Target, the S1 motif domain of Nostoc punctiforme polyribonucleotide nucleotidyltransferase: GDVYAGRITRIIPIGAFVEFLPGKEGMIHISQLADYRVGKVEDEVAVGDEVIIKVREIDNKGRINLTRL

Starting design, an 88-residue minibinder: SSIDDFVDKERLVRRSAEILRRYDPELAELWLENAPGVGPSESILTIYTILEGAGVPEKKKNRIMREYDRVADEIEEEARRKRRAAQQ

Structure prediction before any mutation:
Amino acid sequence: GDVYAGRITRIIPIGAFVEFLPGKEGMIHISQLADYRVGKVEDEVAVGDEVIIKVREIDNKGRINLTRL
Amino acid sequence: SSIDDFVDKERLVRRSAEILRRYDPELAELWLENAPGVGPSESILTIYTILEGAGVPEKKKNRIMREYDRVADEIEEEARRKRRAAQQ
Repeated sequence: GDVYAGRITRIIPIGAFVEFLPGKEGMIHISQLADYRVGKVEDEVAVGDEVIIKVREIDNKGRINLTRL
Repeated sequence: SSIDDFVDKERLVRRSAEILRRYDPELAELWLENAPGVGPSESILTIYTILEGAGVPEKKKNRIMREYDRVADEIEEEARRKRRAAQQ
């Protein structure tokens, strides 16, 4: 499939940015960080963390939505 | 200098909020809360992710993103002109 090991590059209130291939960045929405309710993104991940993600959608404008596995 | 150095981020943030506000003021508030943490090139993904997380229907989401794209292209074109002028 389309599963990758990525690295958290930035955290904002609604989610986390992840680089999962050279030059490819996507975002994990806070609701996609765990199978339980996450109150704050920084409680689950930190910049520099390696995460396993699945690519949900990519378009020609670079909109890459991710979910954490 | 990268193109991002010439992008008018304040204008991009404001114009994007105006677009979102027409559809749902809460979406605009979410964008404004998150905008300080992202650069100009990350704005499209951030806005898209906000719409996805809010469950905005696909047709409406596509319409919103097309409006955003028009504004972003305008601002980016202005940034390219500024960069060219700075290199002369």

The target site spanned several strands and loops. Ile12, Pro13, Ile14, Phe17 and Met27 formed a hydrophobic patch, accompanied by charged residues including Arg10, Glu25, Arg56, Glu57, Asp59, Lys61 and Arg63. All structures and binding effects were computed, not measured. Each round changed the incumbent, the best binder so far, which was replaced only when outranked.

## Round 1

Glu42 to Gln neutralized a helix 3 residue that salt-bridged target Arg10, touched Phe17 and lay near Glu25. The change was predicted to weaken binding. No reliable pose emerged, suggesting that the bridge mattered in this background.

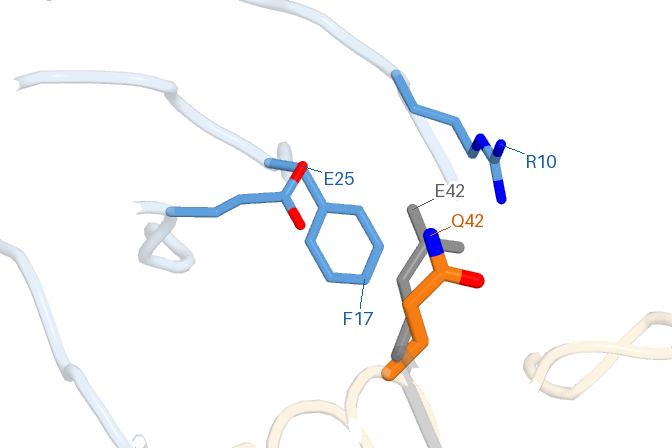
Glu42 (gray) to Gln (orange), overlaid on the earlier pose, with target Arg10, Phe17 and Glu25 (blue). In every panel, a dashed line is a polar contact in that particular model; a bond that most other predictions lack is treated as absent in the text.

## Round 2

Val38 to Ala shortened a loop residue resting on target Ile12 and Phe17. With this change, affinity was expected to decrease. The binder's placement became uncertain, perhaps because alanine covered too little hydrophobic surface.

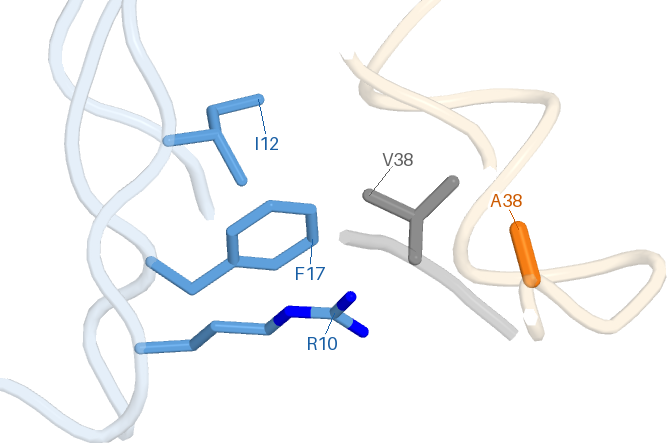
Val38 to Ala, with target Arg10, Ile12 and Phe17.

## Round 3

Gly39 to Arg added a side chain where the loop grazed target Arg10. Predicted binding improved, and the change was kept. Arg39 lay against Arg10 despite their like charges, while binder Leu30 and Thr46 gained contacts with target Ile14 and Met27, respectively. Extra packing or a stiffer loop may have outweighed the repulsion.

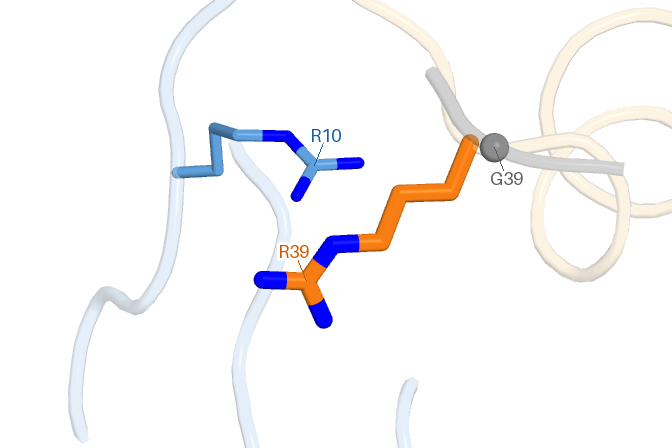
Gly39 to Arg, with target Arg10.

## Round 4

Glu42 to Gln, now alongside Arg39, again removed the charge paired with target Arg10. It greatly weakened modelled binding. No dependable pose remained, so Arg39 apparently could not compensate.

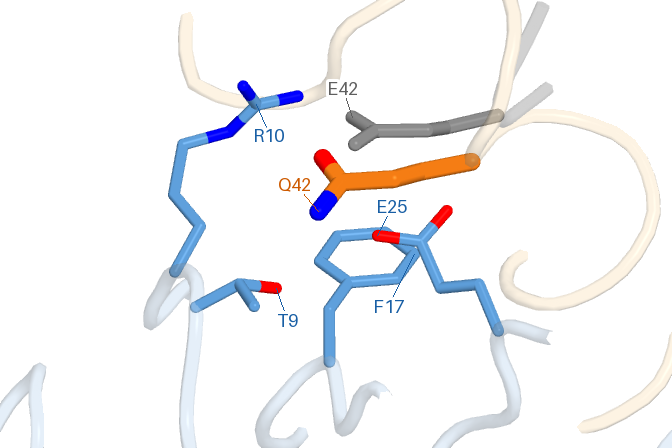
Glu42 to Gln, overlaid on the earlier pose, with target Arg10, Phe17 and Glu25.

## Round 5

Ile50 to Glu replaced a helix 3 contact with target Ile14. Affinity was expected to fall sharply. The complex was poorly defined, plausibly because burying a carboxylate against a hydrophobic side chain is costly.

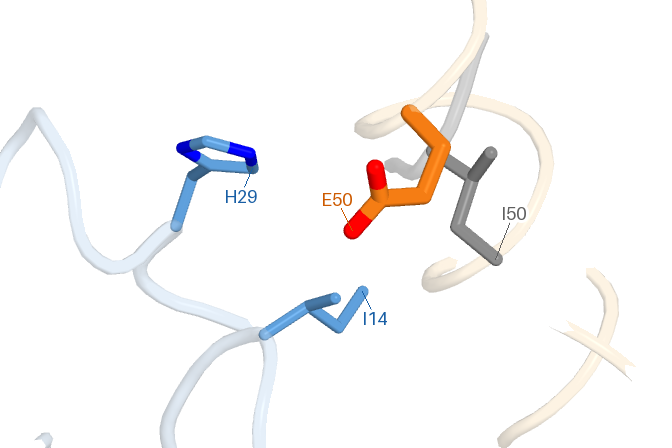
Ile50 to Glu, overlaid on the earlier pose, with target Ile14 and His29.

## Round 6

Leu45 to Asn altered a helix 3 residue nestled among target Phe17, Gly26, Met27, Arg63 and Ile64. Relative to the incumbent, predicted binding deteriorated severely. The binder could not be placed reliably, and a smaller, polar amide probably suited this largely nonpolar surface poorly.

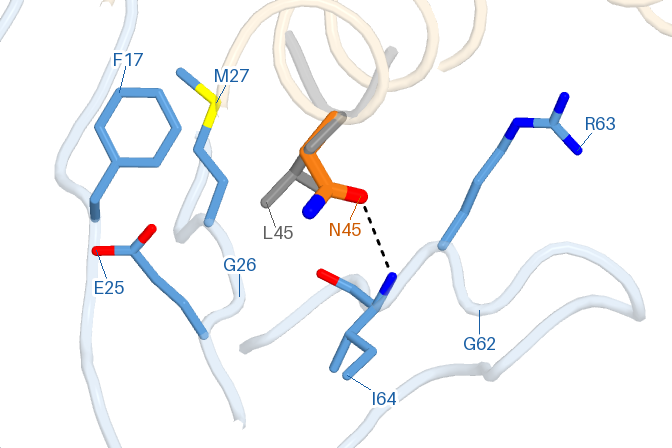
Leu45 to Asn, with target Phe17, Gly26, Met27, Arg63 and Ile64.

## Round 7

Ile44 to Gln changed a helix 3 residue lying against target Lys61 and Arg63. It strengthened predicted binding and was carried forward. Gln44 retained the Arg63 contact, binder Tyr48 reached target Asp59, and binder Thr46 left target Met27. A polar side chain may better suit this charged region.

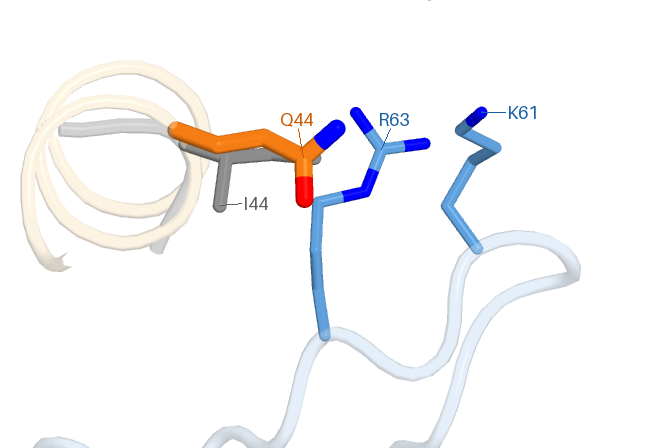
Ile44 to Gln, with target Lys61 and Arg63.

## Round 8

Glu42 to Val made the partner of target Arg10 and Phe17 nonpolar. A large decrease in affinity was expected. No convincing pose was found, possibly because valine offers Arg10 neither a charge nor a side-chain hydrogen bond.

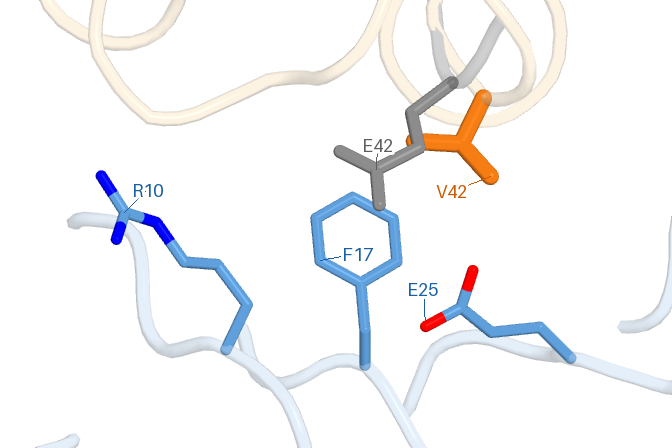
Glu42 to Val, with target Arg10, Phe17 and Glu25.

## Round 9

Asn34 to Gln was combined with Glu42 to Gln. Asn34, in helix 2, had touched target Ile12, Pro13 and Ile14 and hydrogen-bonded to the Ile14 backbone, while Glu42 had bridged to Arg10. Computed binding deteriorated greatly, leaving no trustworthy pose. The longer Gln34 may have disrupted the backbone bond, but its effect was not isolated.

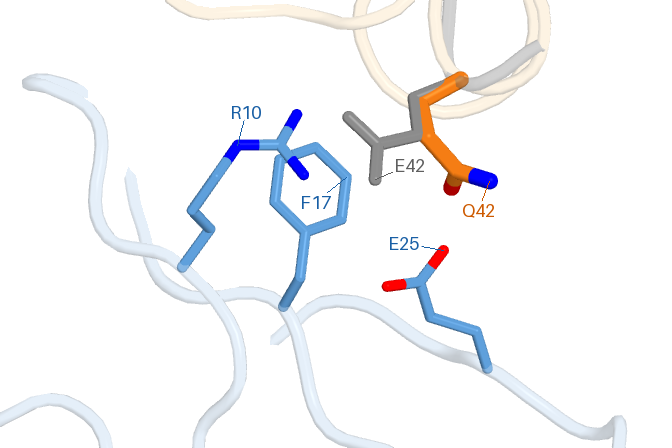
Glu42 to Gln, overlaid on the earlier pose, with target Arg10, Phe17 and Glu25.

## Round 10

Tyr48 to Arg accompanied Asp69 to Glu. Tyr48, in helix 3, had hydrogen-bonded to target Glu57 and touched Asp59, Arg63 and Asn65; Asp69, in helix 4, had salt-bridged target Lys61. The pair left predicted binding about unchanged and was not kept. Neither new residue held a steady contact, so the contacts did not explain this tolerance.

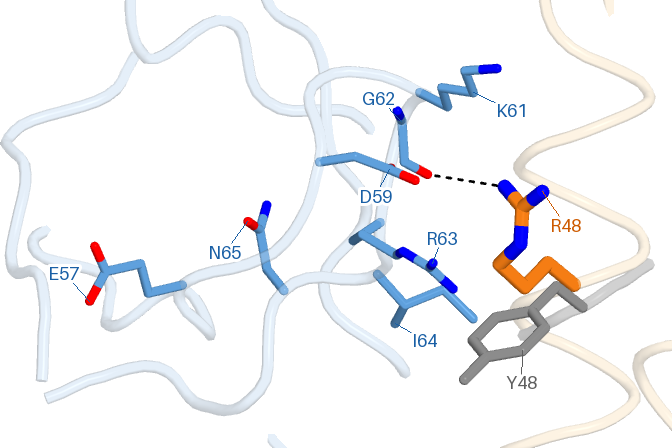
Tyr48 to Arg, with target Glu57, Asp59, Arg63 and Asn65.

## Round 11

Glu33 to Met changed a helix 2 residue touching target Pro13. Affinity was expected to stay roughly level, and the incumbent stood. Methionine preserved the contact, suggesting that it needed no charge, although binder Tyr48 lost touch with target Asp59.

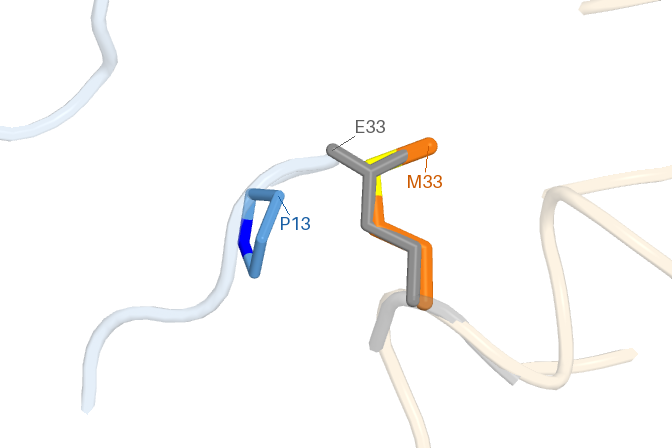
Glu33 to Met, with target Pro13.

## Round 12

Binder Lys61 to Arg and Asp69 to His altered helix 4, where the old residues had respectively brushed target Glu57 and salt-bridged target Lys61. Modelled binding remained about the same, and neither change was kept. Arg61 made no lasting contact, His69 only grazed target Lys61, and binder Leu45 left target Phe17. New bonds may have compensated, from binder Gln44 to the target Lys61 backbone and from binder Glu52 to target Arg56 and Asn65.

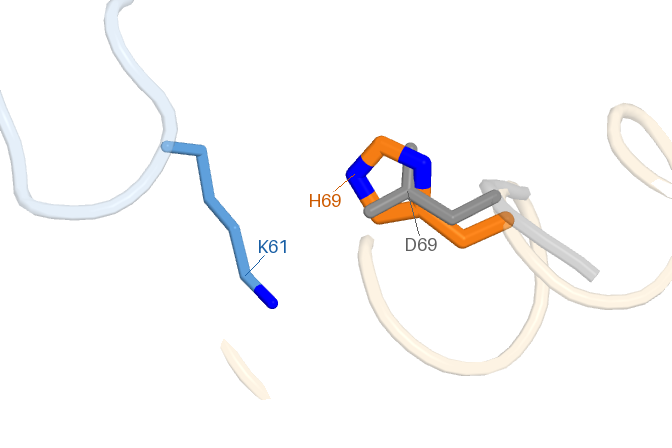
Asp69 to His, with target Lys61.

## Round 13

Arg39 to Gly removed the side chain lying against target Arg10. The reversal greatly weakened predicted binding. The pose became uncertain, consistent with arginine supplying packing or restraining the loop.

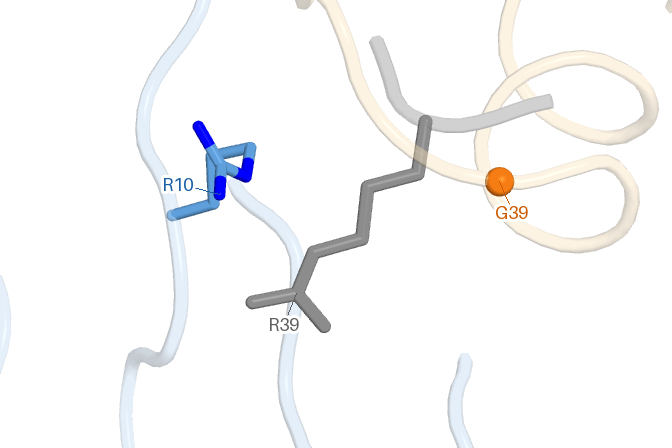
Arg39 to Gly, with target Arg10.

## Round 14

Glu42 to Gln was paired with Tyr68 to Val. Glu42 had bridged to target Arg10 near the like-charged Glu25, whereas Tyr68 had no stable target contact. Affinity was expected to increase greatly, and this variant became the incumbent.

Gln42 hydrogen-bonded to both Arg10 and Glu25 and still touched Phe17. Binder Val38, Leu45 and Glu52 gained contacts with target Phe17, Glu25 and Arg56, respectively, while binder Tyr48 lost its bond to target Glu57. The amide plausibly relieved repulsion, yet it had ranked worse in earlier backgrounds. Val68, also without steady target contact, may have helped indirectly, but neither change could be credited alone.

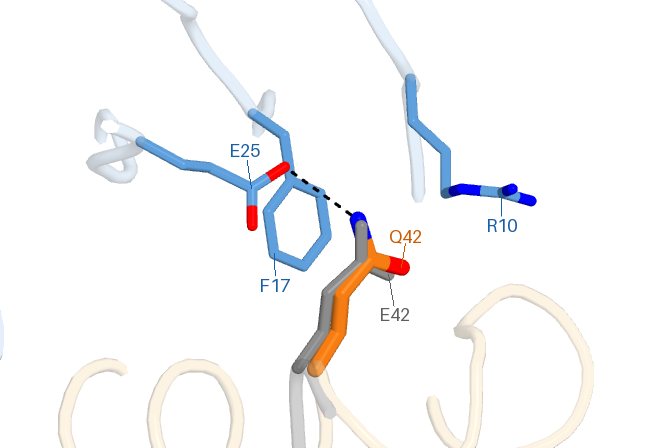
Glu42 to Gln, with target Arg10, Phe17 and Glu25.

## Round 15

Val38 to Met came with Tyr48 to Asp. Val38 had covered target Ile12 and Phe17, and Tyr48 target Asp59, Arg63 and Asn65. Against the incumbent, predicted binding deteriorated sharply. Met38 kept both contacts, while Asp48 salt-bridged Arg63 but sat near Asp59. Repulsion, lost aromatic packing or methionine's bulk could have contributed.

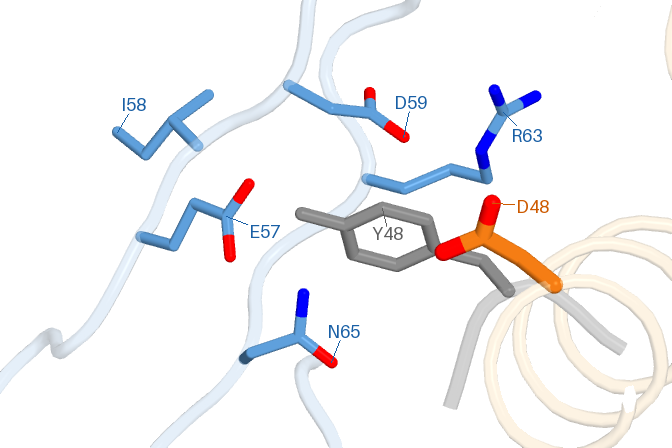
Tyr48 to Asp, with target Asp59, Arg63 and Asn65.

## Round 16

Tyr48 to Leu and Glu52 to Asp shortened two helix 3 residues. Tyr48 had touched target Asp59, Arg63 and Asn65; Glu52 had salt-bridged target Arg56 and touched Glu57 and Asn65. The pair greatly weakened computed binding. Leu48 lost Asn65, while Asp52 hydrogen-bonded to it but lost Arg56 and remained near Glu57. Reduced reach may have sacrificed attraction without relieving repulsion.

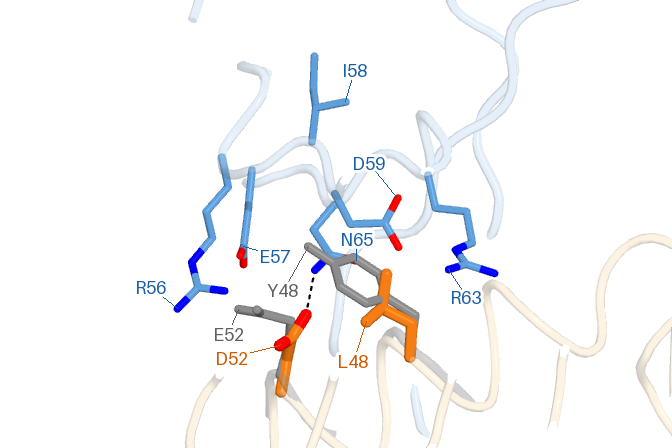
Tyr48 to Leu and Glu52 to Asp, with target Arg56, Glu57, Asp59, Arg63 and Asn65.

## Round 17

Gln42 to Arg was joined by Thr46 to Leu. Gln42 had bonded to target Arg10 and Glu25, while Thr46, also in helix 3, had skimmed target Ile12, Phe17 and Met27. Affinity was expected to decrease. Arg42 salt-bridged Glu25 but lay near Arg10, and that repulsion may have outweighed Leu46's packing against target Ile12, Ile14 and Met27. The two effects were not separated.

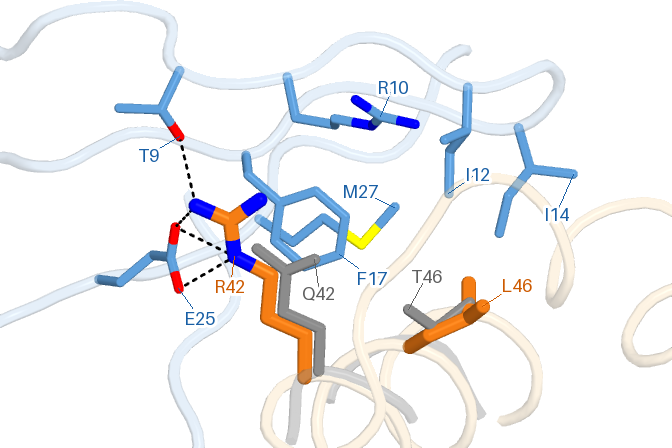
Gln42 to Arg and Thr46 to Leu, with target Arg10, Ile12, Ile14, Glu25 and Met27.

## Round 18

Gln42 to Glu was combined with Leu45 to Gly. Gln42 had linked target Arg10 and Glu25, and Leu45 had contacted target Phe17, Glu25, Gly26, Met27 and Arg63. Predicted binding deteriorated greatly. Glu42 regained the Arg10 bridge along with its like-charge approach to Glu25, and Gly45 scarcely reached Arg63. Lost packing probably contributed, as in round 6.

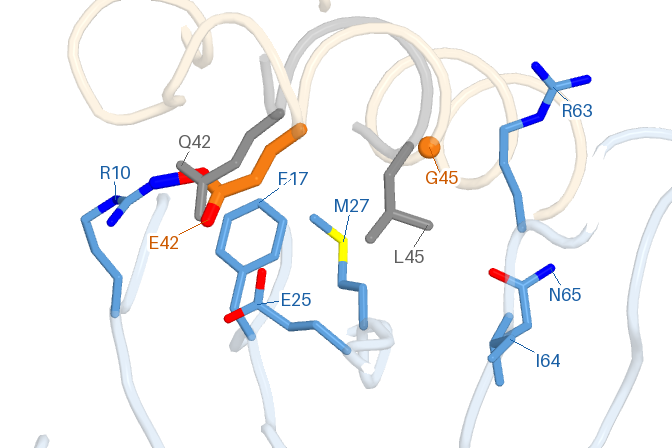
Leu45 to Gly and Gln42 to Glu, with target Arg10, Phe17, Glu25, Met27 and Arg63.

## Final design and target preferences

The best design came from round 14 and was predicted to bind far better than the start. It carried Gly39 to Arg, Glu42 to Gln, Ile44 to Gln and Tyr68 to Val.

Final sequence: SSIDDFVDKERLVRRSAEILRRYDPELAELWLENAPGVRPSQSQLTIYTILEGAGVPEKKKNRIMREVDRVADEIEEEARRKRRAAQQ

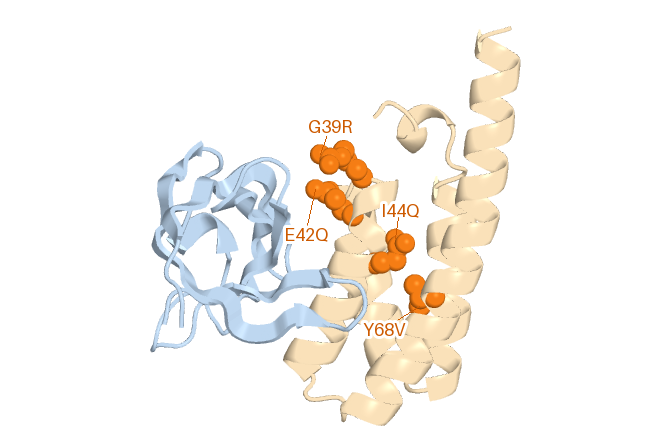
The final complex, with the target pale blue, the binder pale orange and the changed side chains as orange spheres.

The predictions favored hydrophobic side chains over the target's nonpolar patch: binder Val38 on Ile12 and Phe17, Leu45 on Phe17 and Met27, and Ile50 on Ile14. Around these, they favored arginine over glycine at binder position 39 and glutamine over isoleucine at 44. Position 42 called for a polar partner for target Arg10, with glutamate preferred in earlier backgrounds and glutamine succeeding only alongside Val68.

The best model also retained binder Asn34's bond to the target Ile14 backbone, binder Glu52's bridge to target Arg56, and binder Tyr48 against target Arg63, although arginine at 48 was tolerated in one pair. The predictions argued against shrinking the hydrophobic contacts or making them polar, and against valine at 42. Less certainly, since these changes came in pairs, they disfavored arginine at 42 and shorter side chains at 48 and 52.